Designing a minibinder against arsenate reductase

The target was an arsenate reductase from Cytophagales, possibly a single domain of the protein. Enzymes of this kind reduce arsenate to arsenite.

Target sequence: MQFTKVYYLGTCDTCKRIFRELNLDKSSGNIIDLKKQMPDNDEISNWFDKSESDPIDFINKRSRQLKRKDLDYSNMEKSEIVDLLLSHYSIIARPVFVFEDDVIPGNSKKSVEKVRKKLTS

The starting design was a helical minibinder of 69 residues: NPPPTEDEVDELLDALNMFLANNYGIEGASEAVEERLRARIREILPNYADPEEALPAIHDLAREYARQQ

Here is the predicted structure of the unmutated complex.
């Protein structure tokens, strides 16, 4: 199954490793650098509607933008998480693989294997 | 090239920390160490038109730091 789009960050070594592992490059499809084009509110809301992942899984908790915030992610409403993700490109967990029927965020071994299975199905 | 933004410095510090974790098992520098690494990144970045192009130099800086541990 082909992805609709992938969001990544050009300075993210983990994203580059994942792309190599999945045999992906810029010719593989619509691959978007978050610094050049962010998703909007409607797109992120759609991610939450169709993803098997929880909204909090889309948050890059290692982002330096978050170190100065005392946030309780488990109590945040979906709209608050959307606002948080839109506040800075570094807060979105990368890569984000968007498919017709799922959205898979982040760099865990489970996430990458899930993407691999979708790409090969 | 123009002076780096703090966002660009942060991105490369994150890349440096990830390289240290993945290749040397080094986790979490002190705030003082991070500030010194930021200063080094601010010296490196102006040599490149795009922060992504600086990644090999950032990996070299990570190796230098790891050897001192």
């Amino acid at each position: 199954m082909q992805f609709t789009k992938v969001y990544y960050l050009g300075t993210c070594d983990t994203c580059k490793r994942i792309f190599r592992e999945l045999n992906l490059d810029k010719s593989s499809g619509n691959i978007i650098d978050l610094k050049k084009q962010m998703p909007d509110n409607d797109e992120i809301s759609n991610w939450f509607d169709k993803s098997e992942s929880d909204p909090i899984d889309f948050i890059n908790k290692r982002s330096r933008q978050l170190k100065r915030k005392d946030l309780d992610y488990s109590n945040m409403e979906k709209s608050e998480i959307v606002d948080l993700l839109l506040s800075h490109y570094s807060i979105i967990a990368r890569p984000v693989f968007v498919f017709e029927d799922d959205v898979i965020p982040g760099n865990s071994k489970k996430s990458v294997e899930k993407v691999r299975k979708k790409l090969t199905s | 090239n123009p002076p780096p933004t703090e966002d660009e410095v942060d991105e490369l510090l994150d890349a440096l920390n990830m390289f240290l974790a993945n290749n040397y098992g080094i986790e979490g520098a002190s705030e003082a160490v991070e500030e010194r690494l930021r200063a080094r990144i601010r010296e490196i970045l102006p040599n490149y038109a795009d922060p992504e192009e600086a990644l090999p130099a950032i990996h070299d800086l990570a190796r230098e730091y790891a050897r001192q541990q």

The site on the target combined loop residues (L9 to T11, K35, N60, R62, S63, H88, R94 and N107) with helical ones (D13, T14, K16, R17, R64, Q65, K67, R68 and Y89). The starting binder met it mostly through its first helix, with further contacts from the second and third. Each round made substitutions in the incumbent, the best design up to that point. All structures and binding outcomes here came from computation, not from experiment.

Round 1. A15L scored below the starting design. The binder's A15, in the first helix, had only grazed the target's T11 and D13, and the variant could not be placed on the target with confidence. Leucine may have been too bulky for the space, though no dependable structure was available to show that.

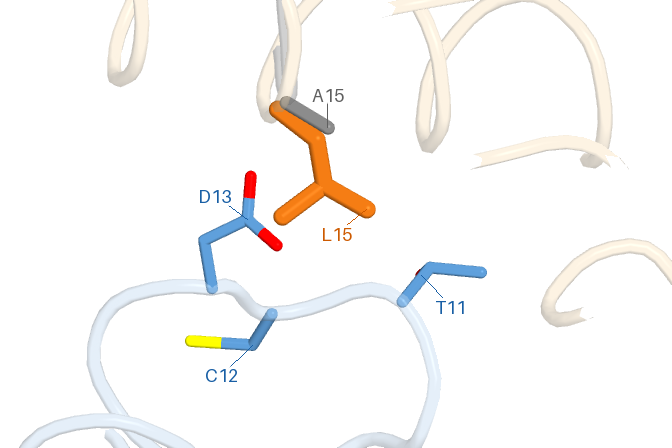
A15L laid onto the earlier design's pose near target T11, C12 and D13, with the old side chain gray, the new one orange and target residues blue. Only one of the repeated predictions is pictured each time, with dashes for its possible hydrogen bonds; the text goes by what most predictions agree on, which may be fewer bonds.

Round 2. L12V/E52I was a far poorer predicted binder than the incumbent. The binder's L12 had rested against target T11, while E52, in the third helix, had packed on target G10 and formed a salt bridge with K16. No reliable pose emerged for the variant. Isoleucine cannot pair with lysine, and both new residues are beta-branched, which suits helices less well, so either could have contributed.

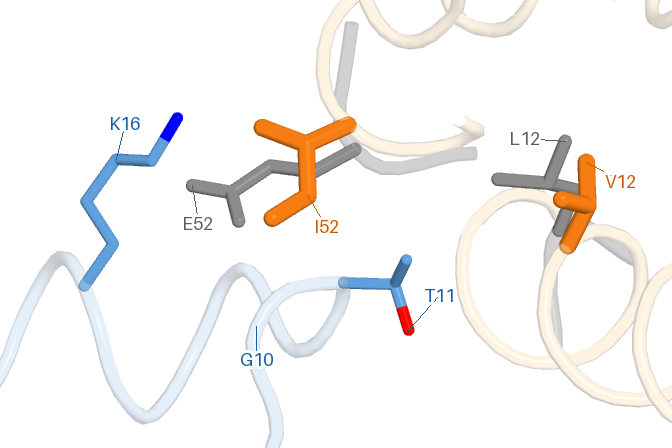
L12V/E52I with target G10, T11 and K16.

Round 3. L13A/E34G was predicted to bind more weakly, and the starting design stayed. Both original residues had engaged target R64, the first helix's L13 by packing and the second helix's E34 through a salt bridge. The variant's placement was uncertain. Removing both a nonpolar surface and a counter-charge plausibly weakened the hold on this arginine.

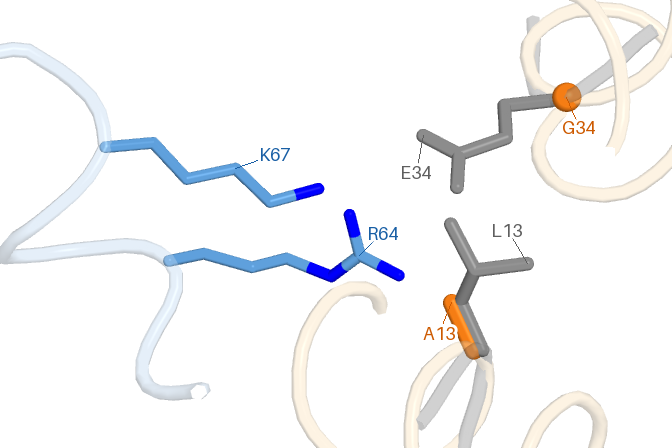
L13A/E34G laid onto the earlier design's pose beside target R64 and K67.

Round 4. N17D/M18Q scored above the starting design and became the incumbent. Both first-helix positions had previously only brushed the target. Now the binder's D17 formed a salt bridge with target R64, and Q18 hydrogen-bonded to the backbone of target D13 and T14. Binder D7 and D10 also reached target Q65 and R68, respectively, while L12 lost its packing. An acid beside an arginine and an amide beside exposed backbone both made chemical sense, but their contributions could not be separated.

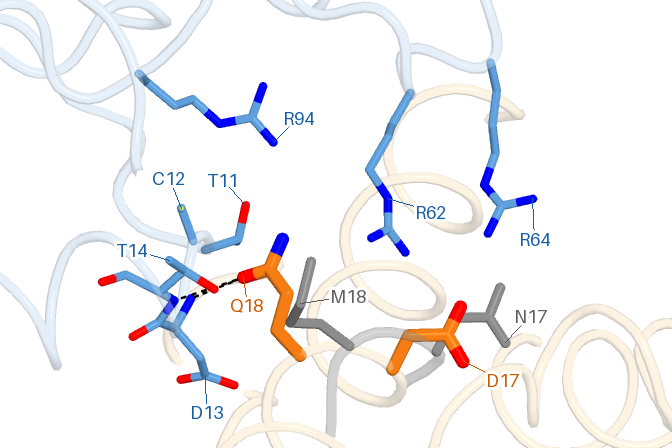
N17D/M18Q with target T11 to T14, R62, R64 and R94.

Round 5. With L13F, the design became a poorer predicted binder. The binder's leucine had packed against target R64, whereas phenylalanine found no lasting contact. Binder D17 also lost its salt bridge to R64, although E34 made one. The rigid ring apparently fitted the arginine's side less well than leucine did.

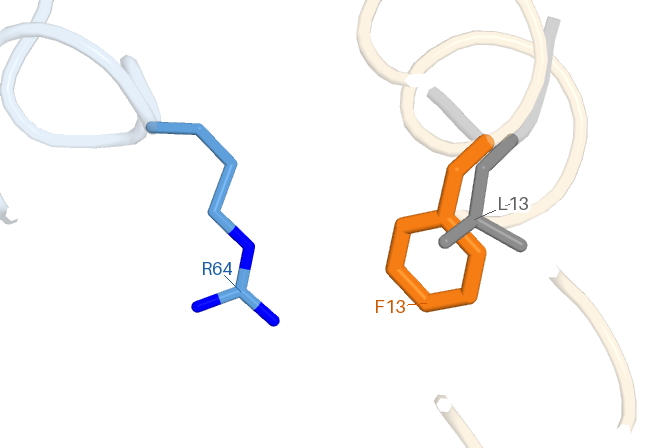
L13F beside target R64.

Round 6. D7E/Q18D scored about level with the incumbent and was not kept. Near the start of the first helix, the binder's E7 retained the hydrogen bond to target H88 and exchanged the one to Q65 for one to Y89. Binder D18 preserved the backbone bonds and gained further contact with target T14, but brought its negative charge close to target D13. Gains and repulsion may have cancelled.

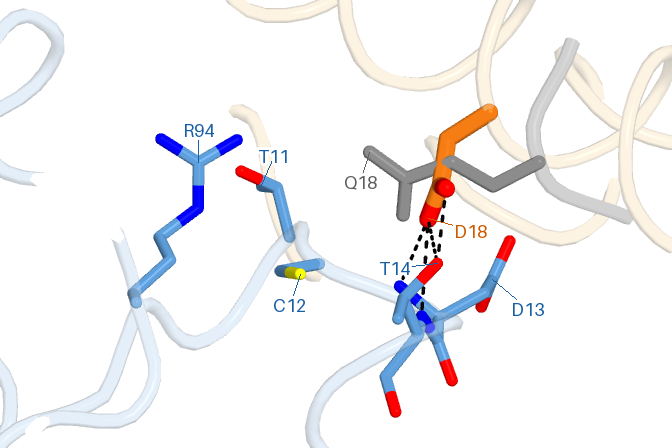
Q18D with target T11 to T14 and R94.

Round 7. E6Y/D7E was predicted to bind much more weakly. The binder's E6 had lain at the edge of target R68, and tyrosine made no steady contact in its place. E7 again bonded to target H88 and Y89, but binder D10 lost its salt bridge with R68. Since D7E had been tolerated in round 6, suspicion fell on E6Y, which removed an acid near an arginine, though it was never tried alone.

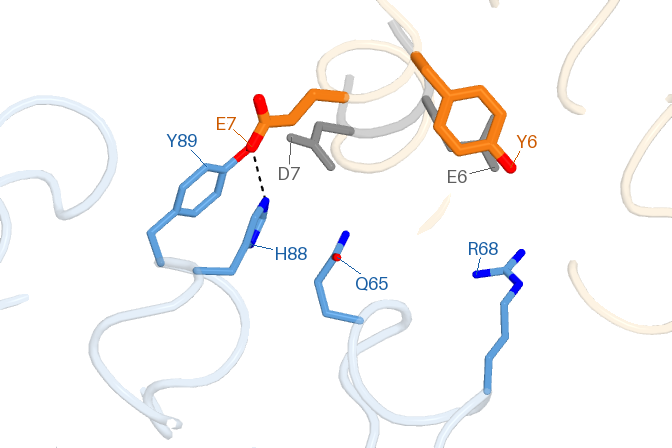
E6Y/D7E with target Q65, R68, H88 and Y89.

Round 8. L13T/E52L scored below the incumbent. The binder's T13 still packed on target R64, and L52 lay against target G10 and T11. Leucine at 52 removed a repulsion from target D33 but also gave up the salt bridge to K16. That trade may have been unfavorable, or threonine may have been a poor stand-in for leucine in the helix.

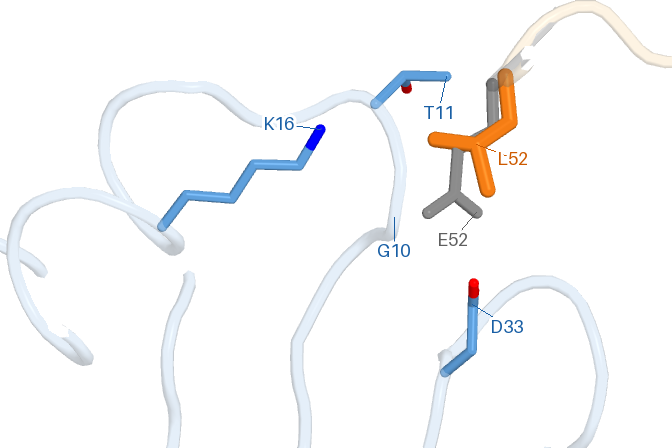
E52L with target G10, T11, K16 and D33.

Round 9. D7G/P51S made a poorer predicted binder. Glycine could not maintain the hydrogen bonds from binder D7 to target Q65 and H88. In the third helix, S51 bonded to target K35, which proline had hardly touched. That and new contacts elsewhere were not enough, perhaps because of the lost aspartate or the flexibility added by both substitutions.

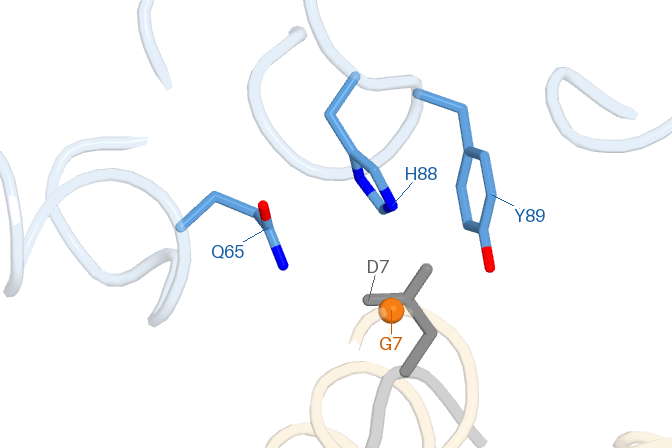
D7G with target Q65, H88 and Y89.

Round 10. Q18E/H59R left predicted binding essentially unchanged, so the round 4 design remained the incumbent. The binder's E18 kept the bonds to the target backbone, packed on C12 and T14, and added a hydrogen bond to T14. In the third helix, R59 turned histidine's hydrogen bond with target D13 into a salt bridge, but approached the positive K16. With opposite charges so close together on the target, attracting one may have meant repelling the other.

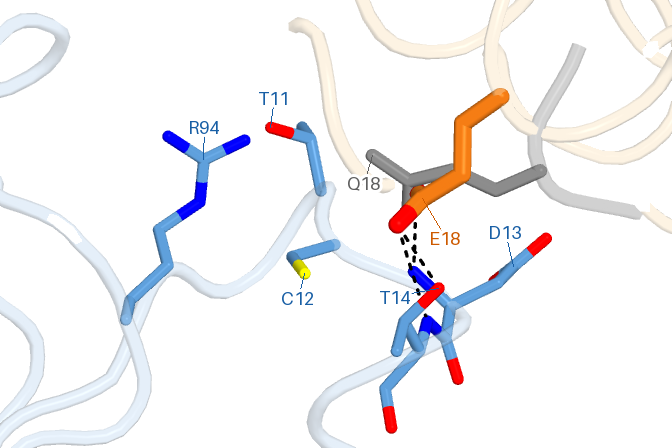
Q18E with target T11 to T14 and R94.

Round 11. L13K scored far below the incumbent. The binder adopted a different pose, in which lysine had no persistent contact with the target. Leucine had lain against target R64, so the substitution probably replaced useful packing with repulsion between positive charges.

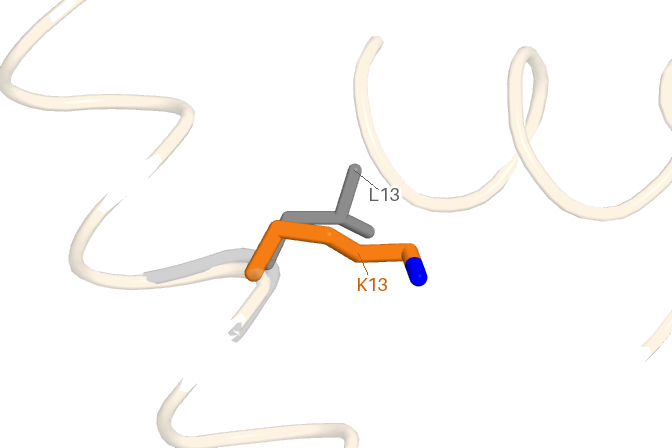
L13K, with the old binder laid onto the new pose and no target residue near enough to draw.

Round 12. D14E was predicted to bind much more tightly and took over as incumbent. In the middle of the first helix, aspartate had paired with target R64. Glutamate, longer by one methylene, instead formed a salt bridge with target R94, hydrogen-bonded to N60 and packed on R62. Binder E27 and E34 formed salt bridges with target R62 and R64, respectively, while Q18 lost its bonds to the target backbone. The charge was unchanged, so the extra reach most likely let the acid find a better set of partners.

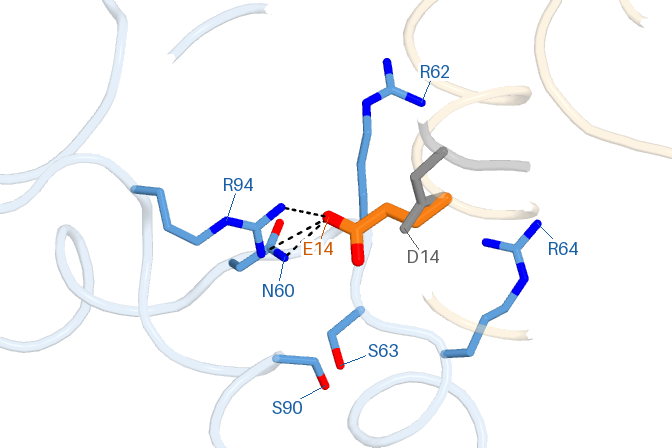
D14E with target N60, R62, S63, R64, S90 and R94.

Round 13. V33A scored below the new incumbent. Neither residue at this position in the binder's second helix made steady contact with the target, so the interface offered no explanation. Valine may have supported the binder's own fold.

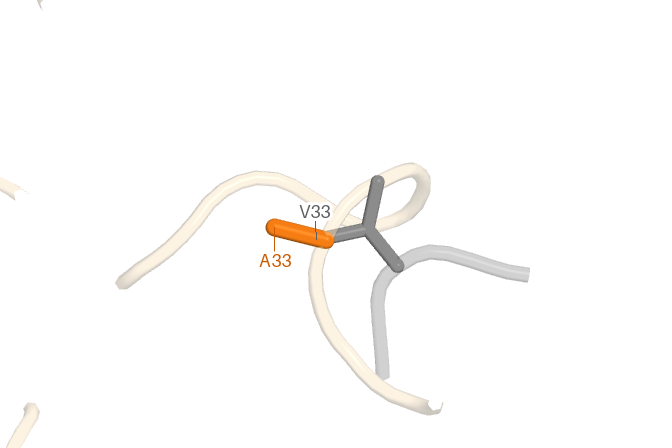
V33A, with no target residue close enough to be shown.

Round 14. L13Y/A21K was a much poorer predicted binder. Like phenylalanine before it, the binder's Y13 lost leucine's packing on target R64. Further along the first helix, K21 put a positive charge near target R62, which alanine had merely skimmed. Several salt bridges also changed partners, with binder D10 leaving target R68 for R64. Both the poorly fitting ring and the repulsion were plausible causes.

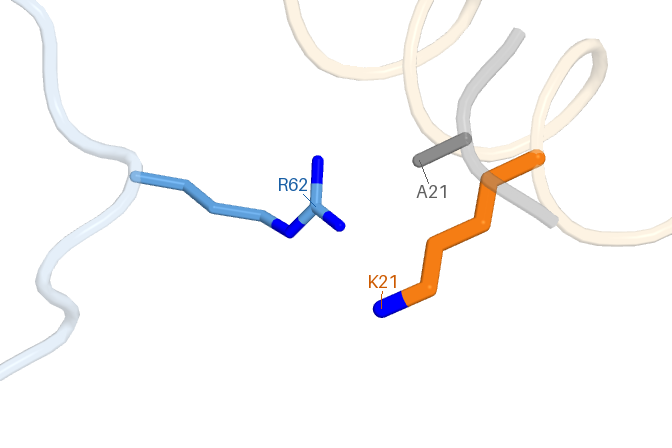
A21K beside target R62.

Round 15. E8D/R38E scored above the incumbent and was carried forward. The binder's E8, in the first helix, had made no stable contact, whereas D8 formed a salt bridge with target K35. In the second helix, R38 had sat near the like-charged target R64 and R68, and glutamate removed that repulsion without making a steady contact itself. Binder D17 moved from target R64 to R62, and P51 settled against target T11. Either the new pairing or the relieved repulsion could have accounted for the gain.

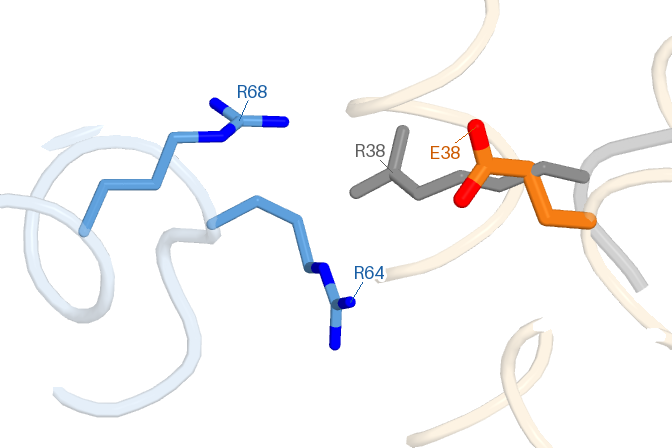
R38E with target R64 and R68.

Round 16. D7P was predicted to bind far more weakly. The binder's aspartate had hydrogen-bonded to target H88 and packed on Y89, and proline scarcely reached either. Binder E11 also lost its packing on target K35 and Y89. Proline has no polar side-chain group and constrains the backbone, so it may have loosened this whole end of the helix from the target.

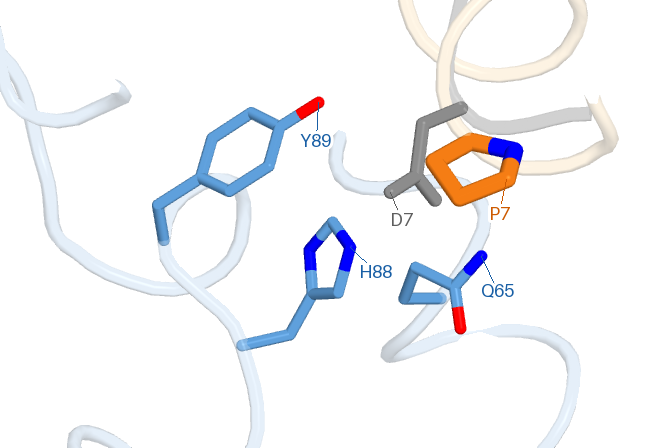
D7P with target Q65, H88 and Y89.

Round 17. D7Y/P51F scored far below the incumbent. The binder's Y7 packed on target H88 but lost the hydrogen bond, while F51 lay on target T11 as proline had. The salt bridge from binder D8 to target K35 disappeared, as did the packing of binder E52 on target G10. One or both rings may have displaced neighbors that were making useful contacts.

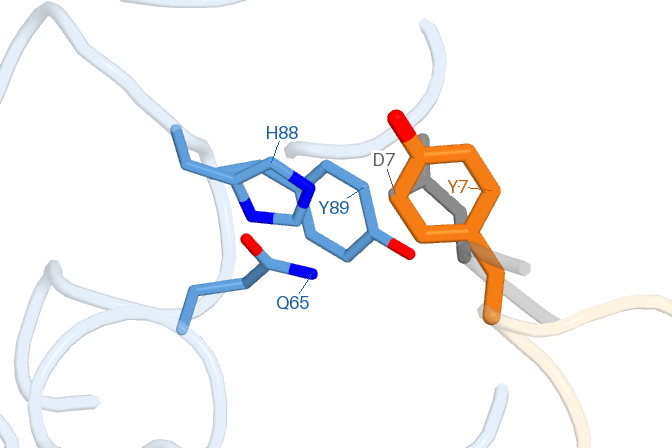
D7Y with target Q65, H88 and Y89.

The best design overall came from round 15 and carried E8D/D14E/N17D/M18Q/R38E. It was a far better predicted binder than the starting design, with a confidently modelled interface.

Final sequence: NPPPTEDDVDELLEALDQFLANNYGIEGASEAVEERLEARIREILPNYADPEEALPAIHDLAREYARQQ

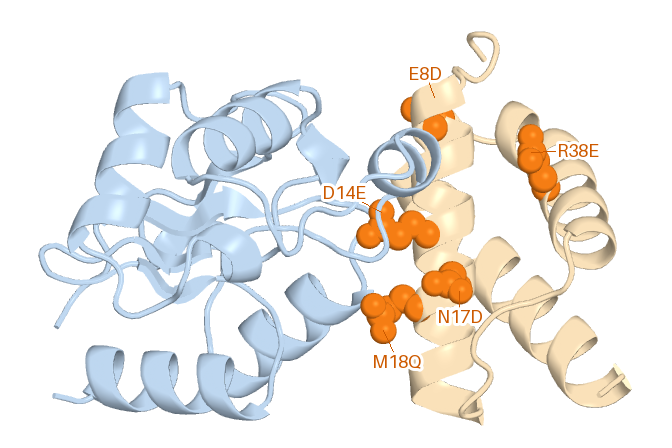
The whole final complex, with the target pale blue, the binder pale orange and side chains that differ from the start as orange spheres.

For this target, the predictions favored an acidic binder face, led by the first helix, with side chains of the right length. The clearest case was glutamate at binder position 14, reaching target N60, R62 and R94. Around it in the final model, binder D17 and E27 paired with target R62, E34 with R64, D10 with R68, and D8 and E11 with K35. Binder E11, never varied, also hydrogen-bonded to target T11 and Y89. From the third helix, E52 paired with target K16 and H59 bonded to target D13.

Binder position 7 favored an acid able to hydrogen-bond to target H88. Position 13 did best with leucine against target R64, and every variant that replaced it scored lower. Position 18 accommodated glutamine or an acid, although the acids were tried only in pairs and before D14E.

The predictions argued against positive charges facing the target's arginines, as at binder positions 13, 21 and 38, and against proline at 7, leucine at 15 and alanine at 33. Variants that added aromatic rings or put nonpolar residues at 52 also fared poorly, though most carried a second substitution that may have shared the blame.